Scientist: The starting design is a 65-residue minibinder against a NifU N-terminal domain-containing protein of the NIF FeS cluster assembly system, from unclassified Bacteroides.

Target: MVTIRKILKDCGYSDKAIAYYINRVNVGVIDKPTIQHAITGPCGDTIEYYFIIESNVIREVKFLAIGCPGIYSSGSALTTMILGKTPEQAIRLHVEDIVDFLEGVPEMKMECVVLAKKGMDEALVNL

Starting binder: MEELKEEFRKKFREYFPEVDIEDIDQIFDMIFYAIEKRSGGKLTEEELREVILKQLRKFLEDFKQ

Folding the sequences together gives this model.
């Protein structure tokens, strides 16, 4: 039997990126969010963020995604990195920080990381 | 729904004949969850089928290289 972990590893996903994807880290919705925002990329991949922000701190964050494992891993990484941060701190993160956190993603999936970051920035810049 | 899940398994295994069914079902459940939450459960069965199978096709294209 071949596992999905092996398939993704052969594509160039790191073990950390795969674990975040398989475990659905921070995937979900928030019923009465401070902010709810979605972005759809050129390929049709979509990521939607839900935030609870109180006293200028990101208290809760969840996301939904429609697309490849790369958009899921990126959303999981980014939401993990920003929990407990201010929106300003979150916006200052770079795409490279997300890739480093995941310990690498396939080169062809860099646009997923970019989309995830852009969607988060759009959500938070209009506070 | 069980019919769509079986169709998903069959199409997935056309590319990866030896993939564990539990892994295929996990991927199906992830796609279904996101679609249901974003649509508010308002898609017809036919609309749901089209979206899910489209997402499977996109998933599998990453491995054609």
């Amino acid at each position: 039997m071949v596992t999905i972990r092996k398939i993704l590893k052969d594509c160039g996903y790191s073990d950390k990126a795969i674990a975040y994807y398989i475990n659905r880290v921070n995937v979900g919705v928030i019923d009465k969010p401070t902010i709810q925002h979605a972005i759809t990329g050129p390929c049709g991949d979509t990521i939607e963020y839900y935030f609870i922000i109180e006293s200028n701190v990101i208290r809760e964050v969840k996301f939904l995604a429609i697309g490849c494992p790369g958009i899921y891993s990126s959303g999981s990484a980014l939401t993990t990195m920003i929990l407990g941060k201010t929106p300003e701190q979150a916006i200052r993160l770079h795409v490279e920080d997300i890739v480093d956190f995941l310990e690498g993603v396939p080169e062809m999936k860099m646009e997923c990381v970019v989309l995830a970051k852009k969607g988060m920035d759009e959500a938070l810049v209009n506070l | 729904m069980e019919e769509l899940k079986e169709e998903f398994r069959k199409k997935f295994r056309e590319y990866f004949p030896e993939v564990d069914i539990e892994d295929i079902d996990q991927i199906f459940d992830m796609i279904f969850y996101a679609i249901e939450k974003r649509s508010g459960g308002k898609l017809t069965e036919e609309e749901l089928r089209e979206v899910i199978l489209k997402q499977l096709r996109k998933f599998l294209e990453d491995f054609k290289q």

How does it sit?

Colleague: All structures and binding effects here are computed, not measured. A binder loop pairs backbones with target V2. Helix 2 runs past target I4, Y21 and L64, while helix 3 meets target I7, I66 and P69.

Scientist: Binder F63, in helix 3, rests against target I7, L8 and C11. True or false: F63I weakens predicted binding.

Colleague: False; it is predicted to bind far better. I63 contacts target I7 and P69, and binder I27 shifts from target I4 to Y21. A compact, branched side chain may fit this hydrophobic patch better than a ring. This becomes the working design.

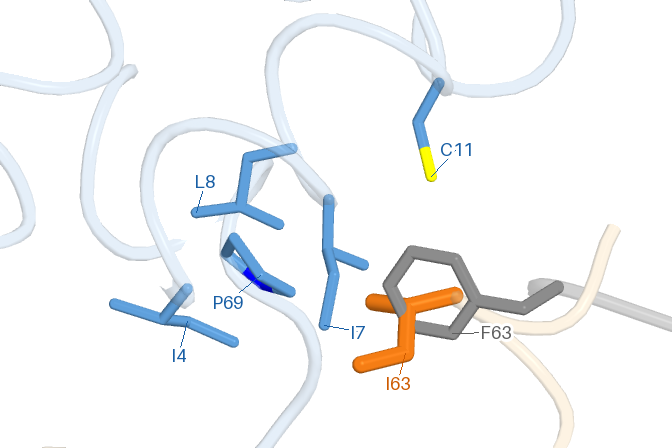
F63I near target I7, L8, C11 and P69, with the old side chain gray, the new one orange and target residues blue. Dashes in these pictures mark polar contacts in a single prediction; the description keeps to bonds found in a majority of the models.

Scientist: The binder's last residue, Q65, touches target M108. Does Q65S strengthen binding?

Colleague: No, predicted binding stays about the same. Serine only grazes target M108, so that contact seems dispensable. We keep Q65.

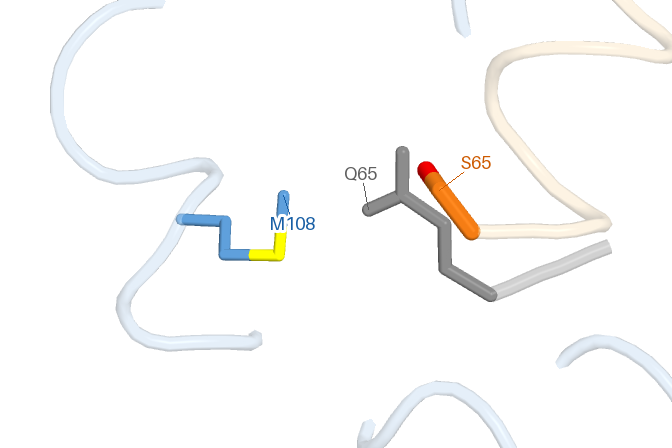
Q65S beside target M108.

Scientist: Binder M30, in helix 2, nestles among target Y21, R24 and Y72. Up, down or flat for M30H?

Colleague: Down, in the prediction. Histidine makes hydrogen bonds involving all three, but flexible, nonpolar methionine probably fits better between those rings and the arginine's long chain.

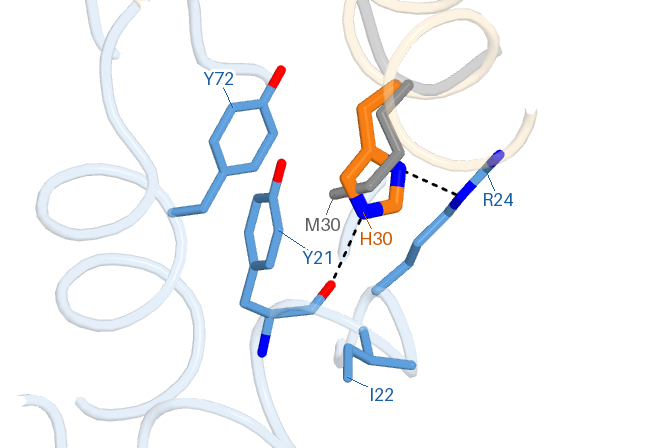
M30H among target Y21, R24 and Y72.

Scientist: Binder loop residue V19 brushes target M1, V2 and I7, and D62 in helix 3 forms a salt bridge with target K109. Good or bad for binding: V19A/D62P?

Colleague: Very bad, as modelled. A19 grazes only target V2, while P62 touches target M108 and K109 without the charge pairing. Proline may also distort the helix, though either edit could be responsible.

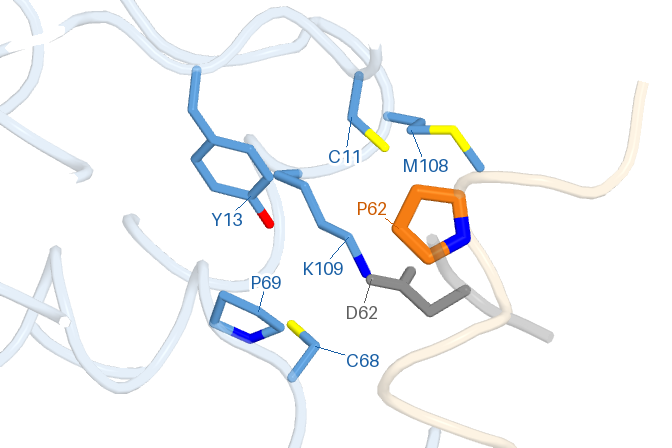
D62P near target M108 and K109.

Scientist: Binder loop residue F16 lies against target I7. D23, in helix 2, touches target I4 and hydrogen-bonds to its backbone. If built, would F16L/D23L beat the working design?

Colleague: Probably not; it is expected to fall far short. L16 hardly reaches target I7. L23 touches target T3 and I4, but its side chain cannot hydrogen-bond. Binder D20 and Q26 also lose backbone bonds to the target, suggesting this whole edge loosens.

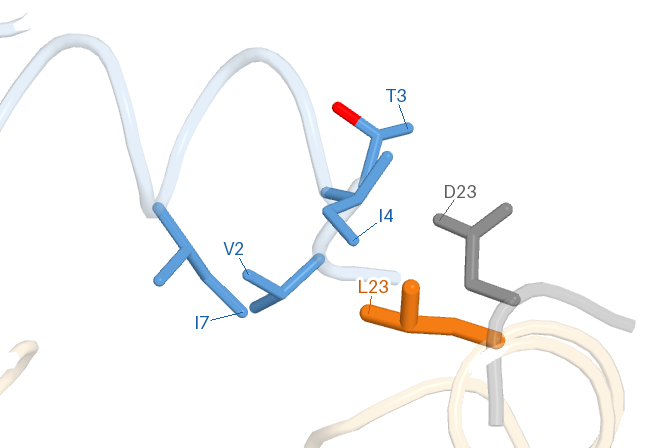
D23L near target V2, T3 and I4.

Scientist: Take binder D23, bonded to target I4, and M30, against target Y21, R24 and Y72. True or false: D23G/M30Q binds less well.

Colleague: True, by prediction. Glycine gives up the hydrogen bond, while glutamine keeps methionine's neighbours but is more polar. Either change could outweigh the packing gained elsewhere on target I4.

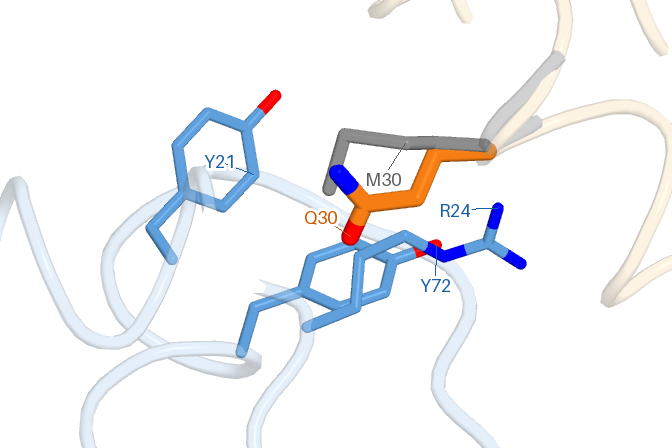
M30Q among target Y21, R24 and Y72.

Scientist: Now pair that D23 position with binder F59, which sits in helix 3 against target P69. Does D23S/F59Y strengthen binding?

Colleague: Yes, predicted binding improves. S23 keeps the bond to target I4 and also touches T3. Y59 retains target P69 while packing against and hydrogen-bonding to Y21, and binder Q55 gains a bond to target G67's backbone. Small, well-placed hydroxyls plausibly help, though the credit can't be divided. Both edits join the working design.

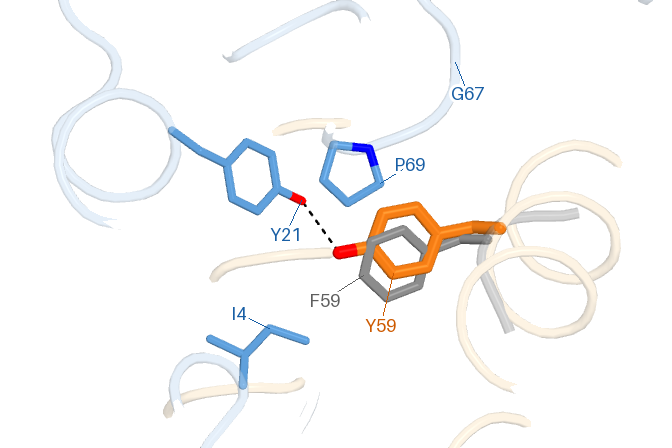
F59Y near target Y21 and P69.

Scientist: Binder Q26, in helix 2, hydrogen-bonds to the backbone of target I22. Up, down or flat for Q26F?

Colleague: Flat, as computed. The ring lies against target Y21, I22 and R24, perhaps making up for the lost bond. Q26 stays.

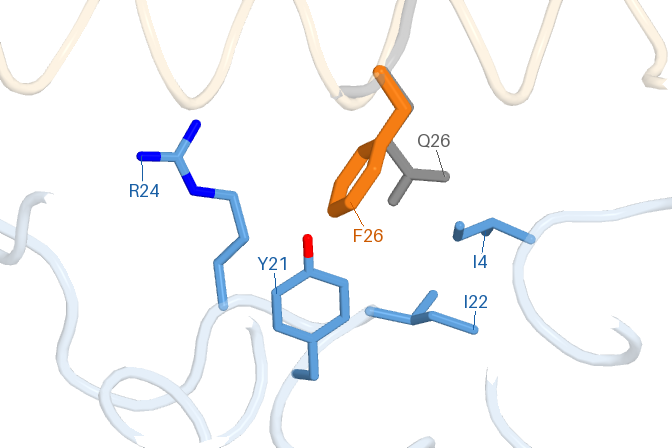
Q26F near target Y21, I22 and R24.

Scientist: Binder I27, in helix 2, contacts target I4 and Y21, and I63 contacts target I7 and P69. Good or bad: I27M/I63V?

Colleague: Very bad for predicted binding. M27 only skims target Y21, V63 trades target P69 for C11, and binder Y59 loses its hold on Y21. Both replacements are hydrophobic, so exact shape seems to matter in this cluster.

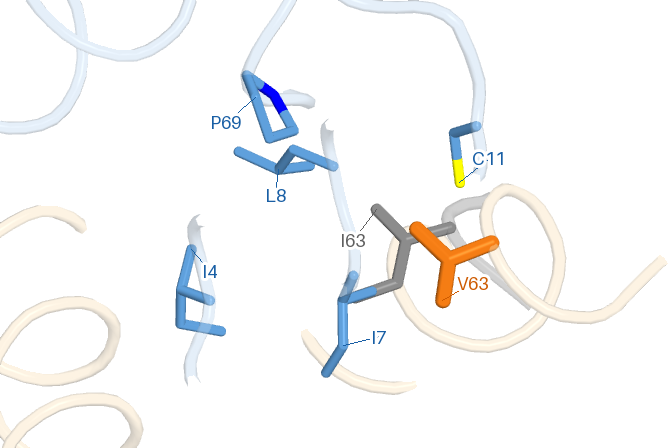
I63V near target I7, C11 and P69.

Scientist: Binder R38, in helix 2, forms a salt bridge with target E48 and lies across L64 and I66. Would R38P beat the working design?

Colleague: Probably not; it is predicted to fall short. Proline keeps only target L64, which binder K37 stops touching. Arginine likely serves twice here, its tip pairing with the acid and its stem covering hydrophobic strand residues.

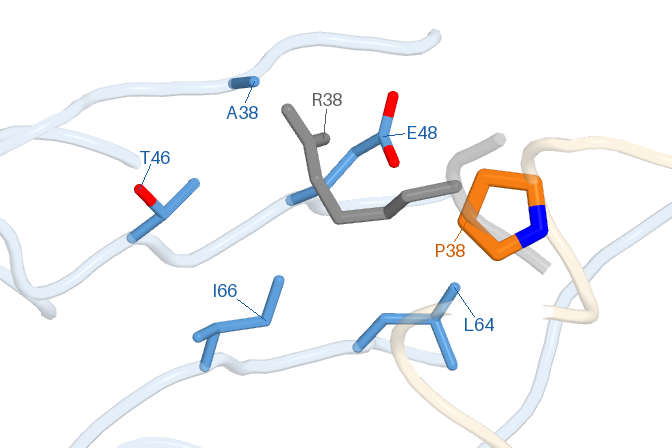
R38P near target E48, L64 and I66.

Scientist: Consider binder F16, on target I7, together with R38 and its bridge to target E48. True or false: F16W/R38N binds less well.

Colleague: True, and the predicted drop is large. W16 still meets target I7, but short, neutral N38 keeps only target I66. Losing the bridge fits the proline result, although tryptophan's bulk may contribute.

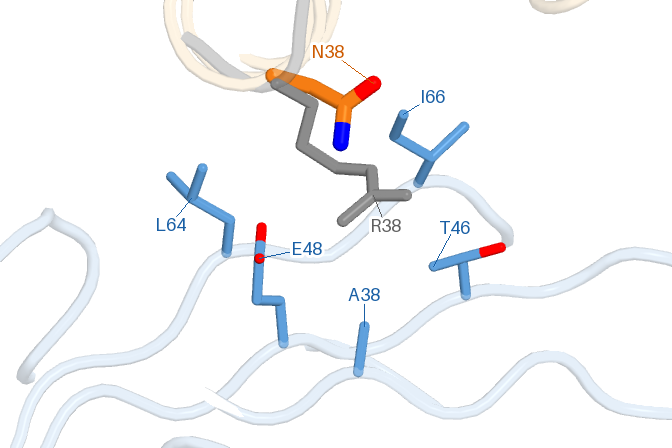
R38N near target E48, L64 and I66.

Scientist: Binder F12, in helix 1, just grazes target I4, and M30 sits among target Y21, R24 and Y72. Does F12Y/M30E strengthen binding?

Colleague: No, predicted binding gets much weaker. Y12 stays marginal. E30 hydrogen-bonds to target Y21, but binder Y59 stops packing there. Partly burying a charge could be costly, though the edits aren't separated.

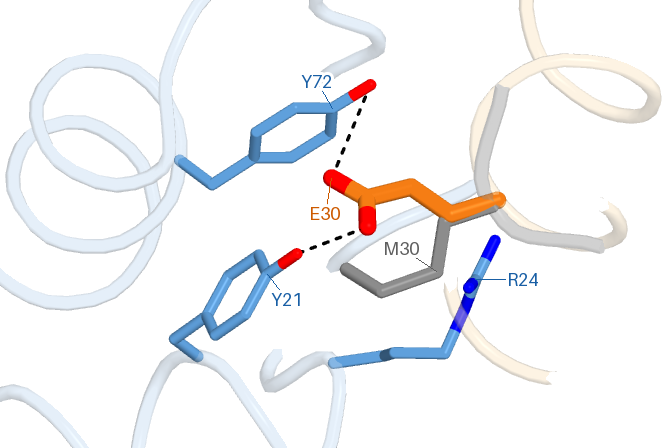
M30E among target Y21, R24 and Y72.

Scientist: Binder I35, in helix 2, brushes target I66, and D62 pairs with target K109. Up, down or flat for I35L/D62E?

Colleague: Down, in the model. Both replacements keep their contacts, so those don't explain it. Elsewhere, binder I27, R38 and Q55 lose interactions with target Y21, I66 and G67 respectively, hinting at a shifted fit.

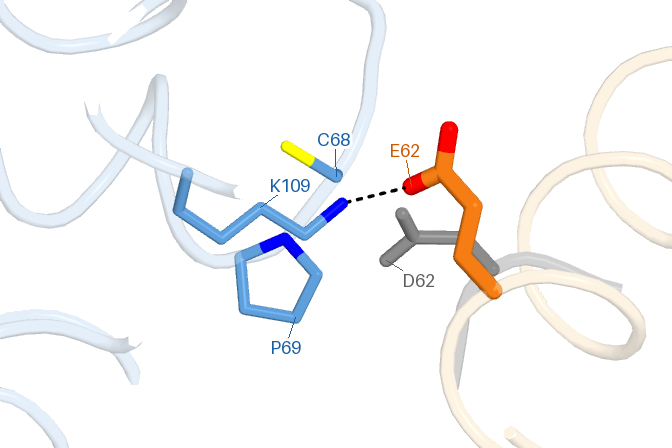
D62E near target P69 and K109.

Scientist: In the binder loop, F16 leans on target I7, while D20 touches target M1 and T3 and pairs backbones with V2. Good or bad: F16V/D20N?

Colleague: Bad, by prediction. N20 keeps the backbone pairing but loses target M1, and V16 scarcely reaches target I7. Valine may be too short, though asparagine could share the blame.

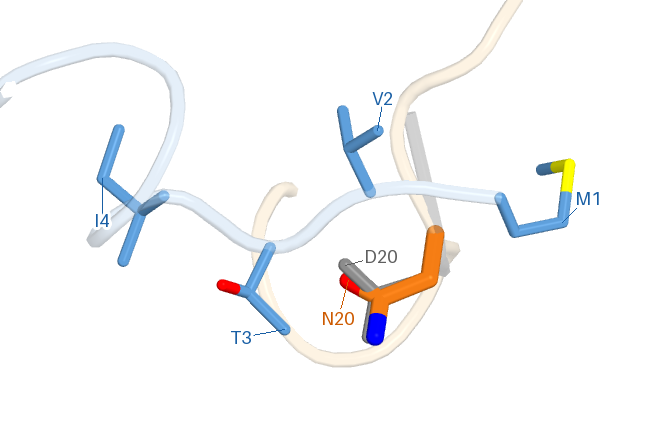
D20N near target M1, V2 and T3.

Scientist: Binder M30 meets target Y21, R24 and Y72, and Q55 in helix 3 touches target I66 and bonds to G67's backbone. Would M30Y/Q55F beat the working design?

Colleague: Probably not; it is expected to bind less well. Y30 adds target V27, but F55 merely touches target G67, and binder I27 and Y59 stop packing against target Y21. The larger rings may displace their neighbours.

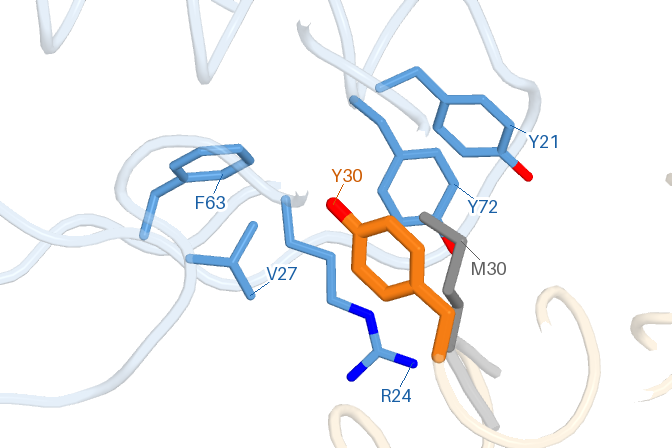
M30Y among target Y21, R24, V27 and Y72.

Scientist: Binder Y33, in helix 2, covers target V27, G28 and L64, while K58 in helix 3 skims target C43 and G44. True or false: Y33L/K58R binds less well.

Colleague: True, far less well in the prediction. R58 gains a bond to target C43's backbone and a salt bridge with D45. However, L33 keeps only target L64, and binder E18 and D20 lose their pairing with target V2. The new bonds apparently cannot offset those losses.

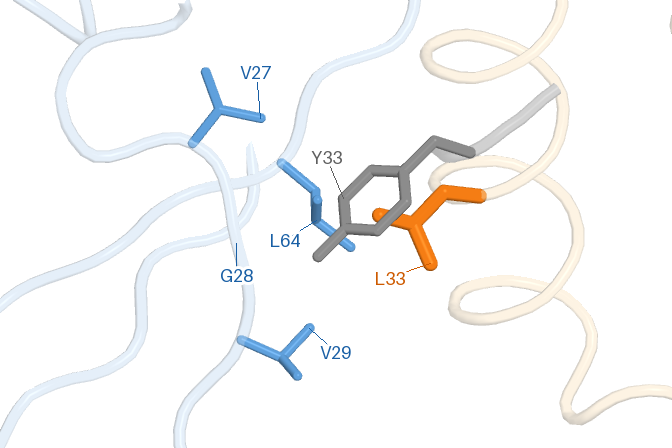
Y33L near target V27, G28 and L64.

Scientist: Which design comes out best overall?

Colleague: D23S/F59Y/F63I, predicted to bind far better than the start, with a confidently modelled interface.

Final binder: MEELKEEFRKKFREYFPEVDIESIDQIFDMIFYAIEKRSGGKLTEEELREVILKQLRKYLEDIKQ

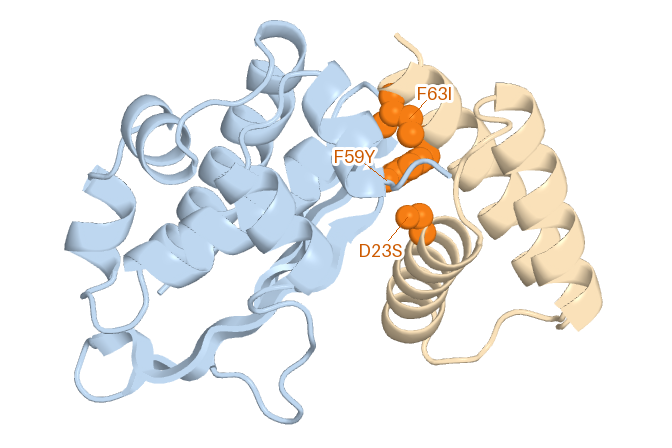
The final complex, with the target pale blue, the binder pale orange and the side chains that differ from the start as orange spheres.

Scientist: So what does this target want from a binder?

Colleague: The predictions favor closely fitted hydrophobic packing around target I4, I7, Y21 and P69. On the binder, that means isoleucine at 63, methionine at 30, and arginine at 38 to reach target E48, each supported by a single edit.

Paired edits give less certain support for binder I27, F16 against target I7, and Y33 spanning target V27 to L64. They also favor a small hydrogen-bonding residue at 23, tyrosine at 59 to reach target Y21, and keeping the loop's backbone pairing with target V2. Binder positions 26 and 65 tolerate the replacements tried.

The predictions argue against proline in the contacting helices, polar or bulky replacements for binder M30, and chasing extra bonds at the expense of the packing around target Y21.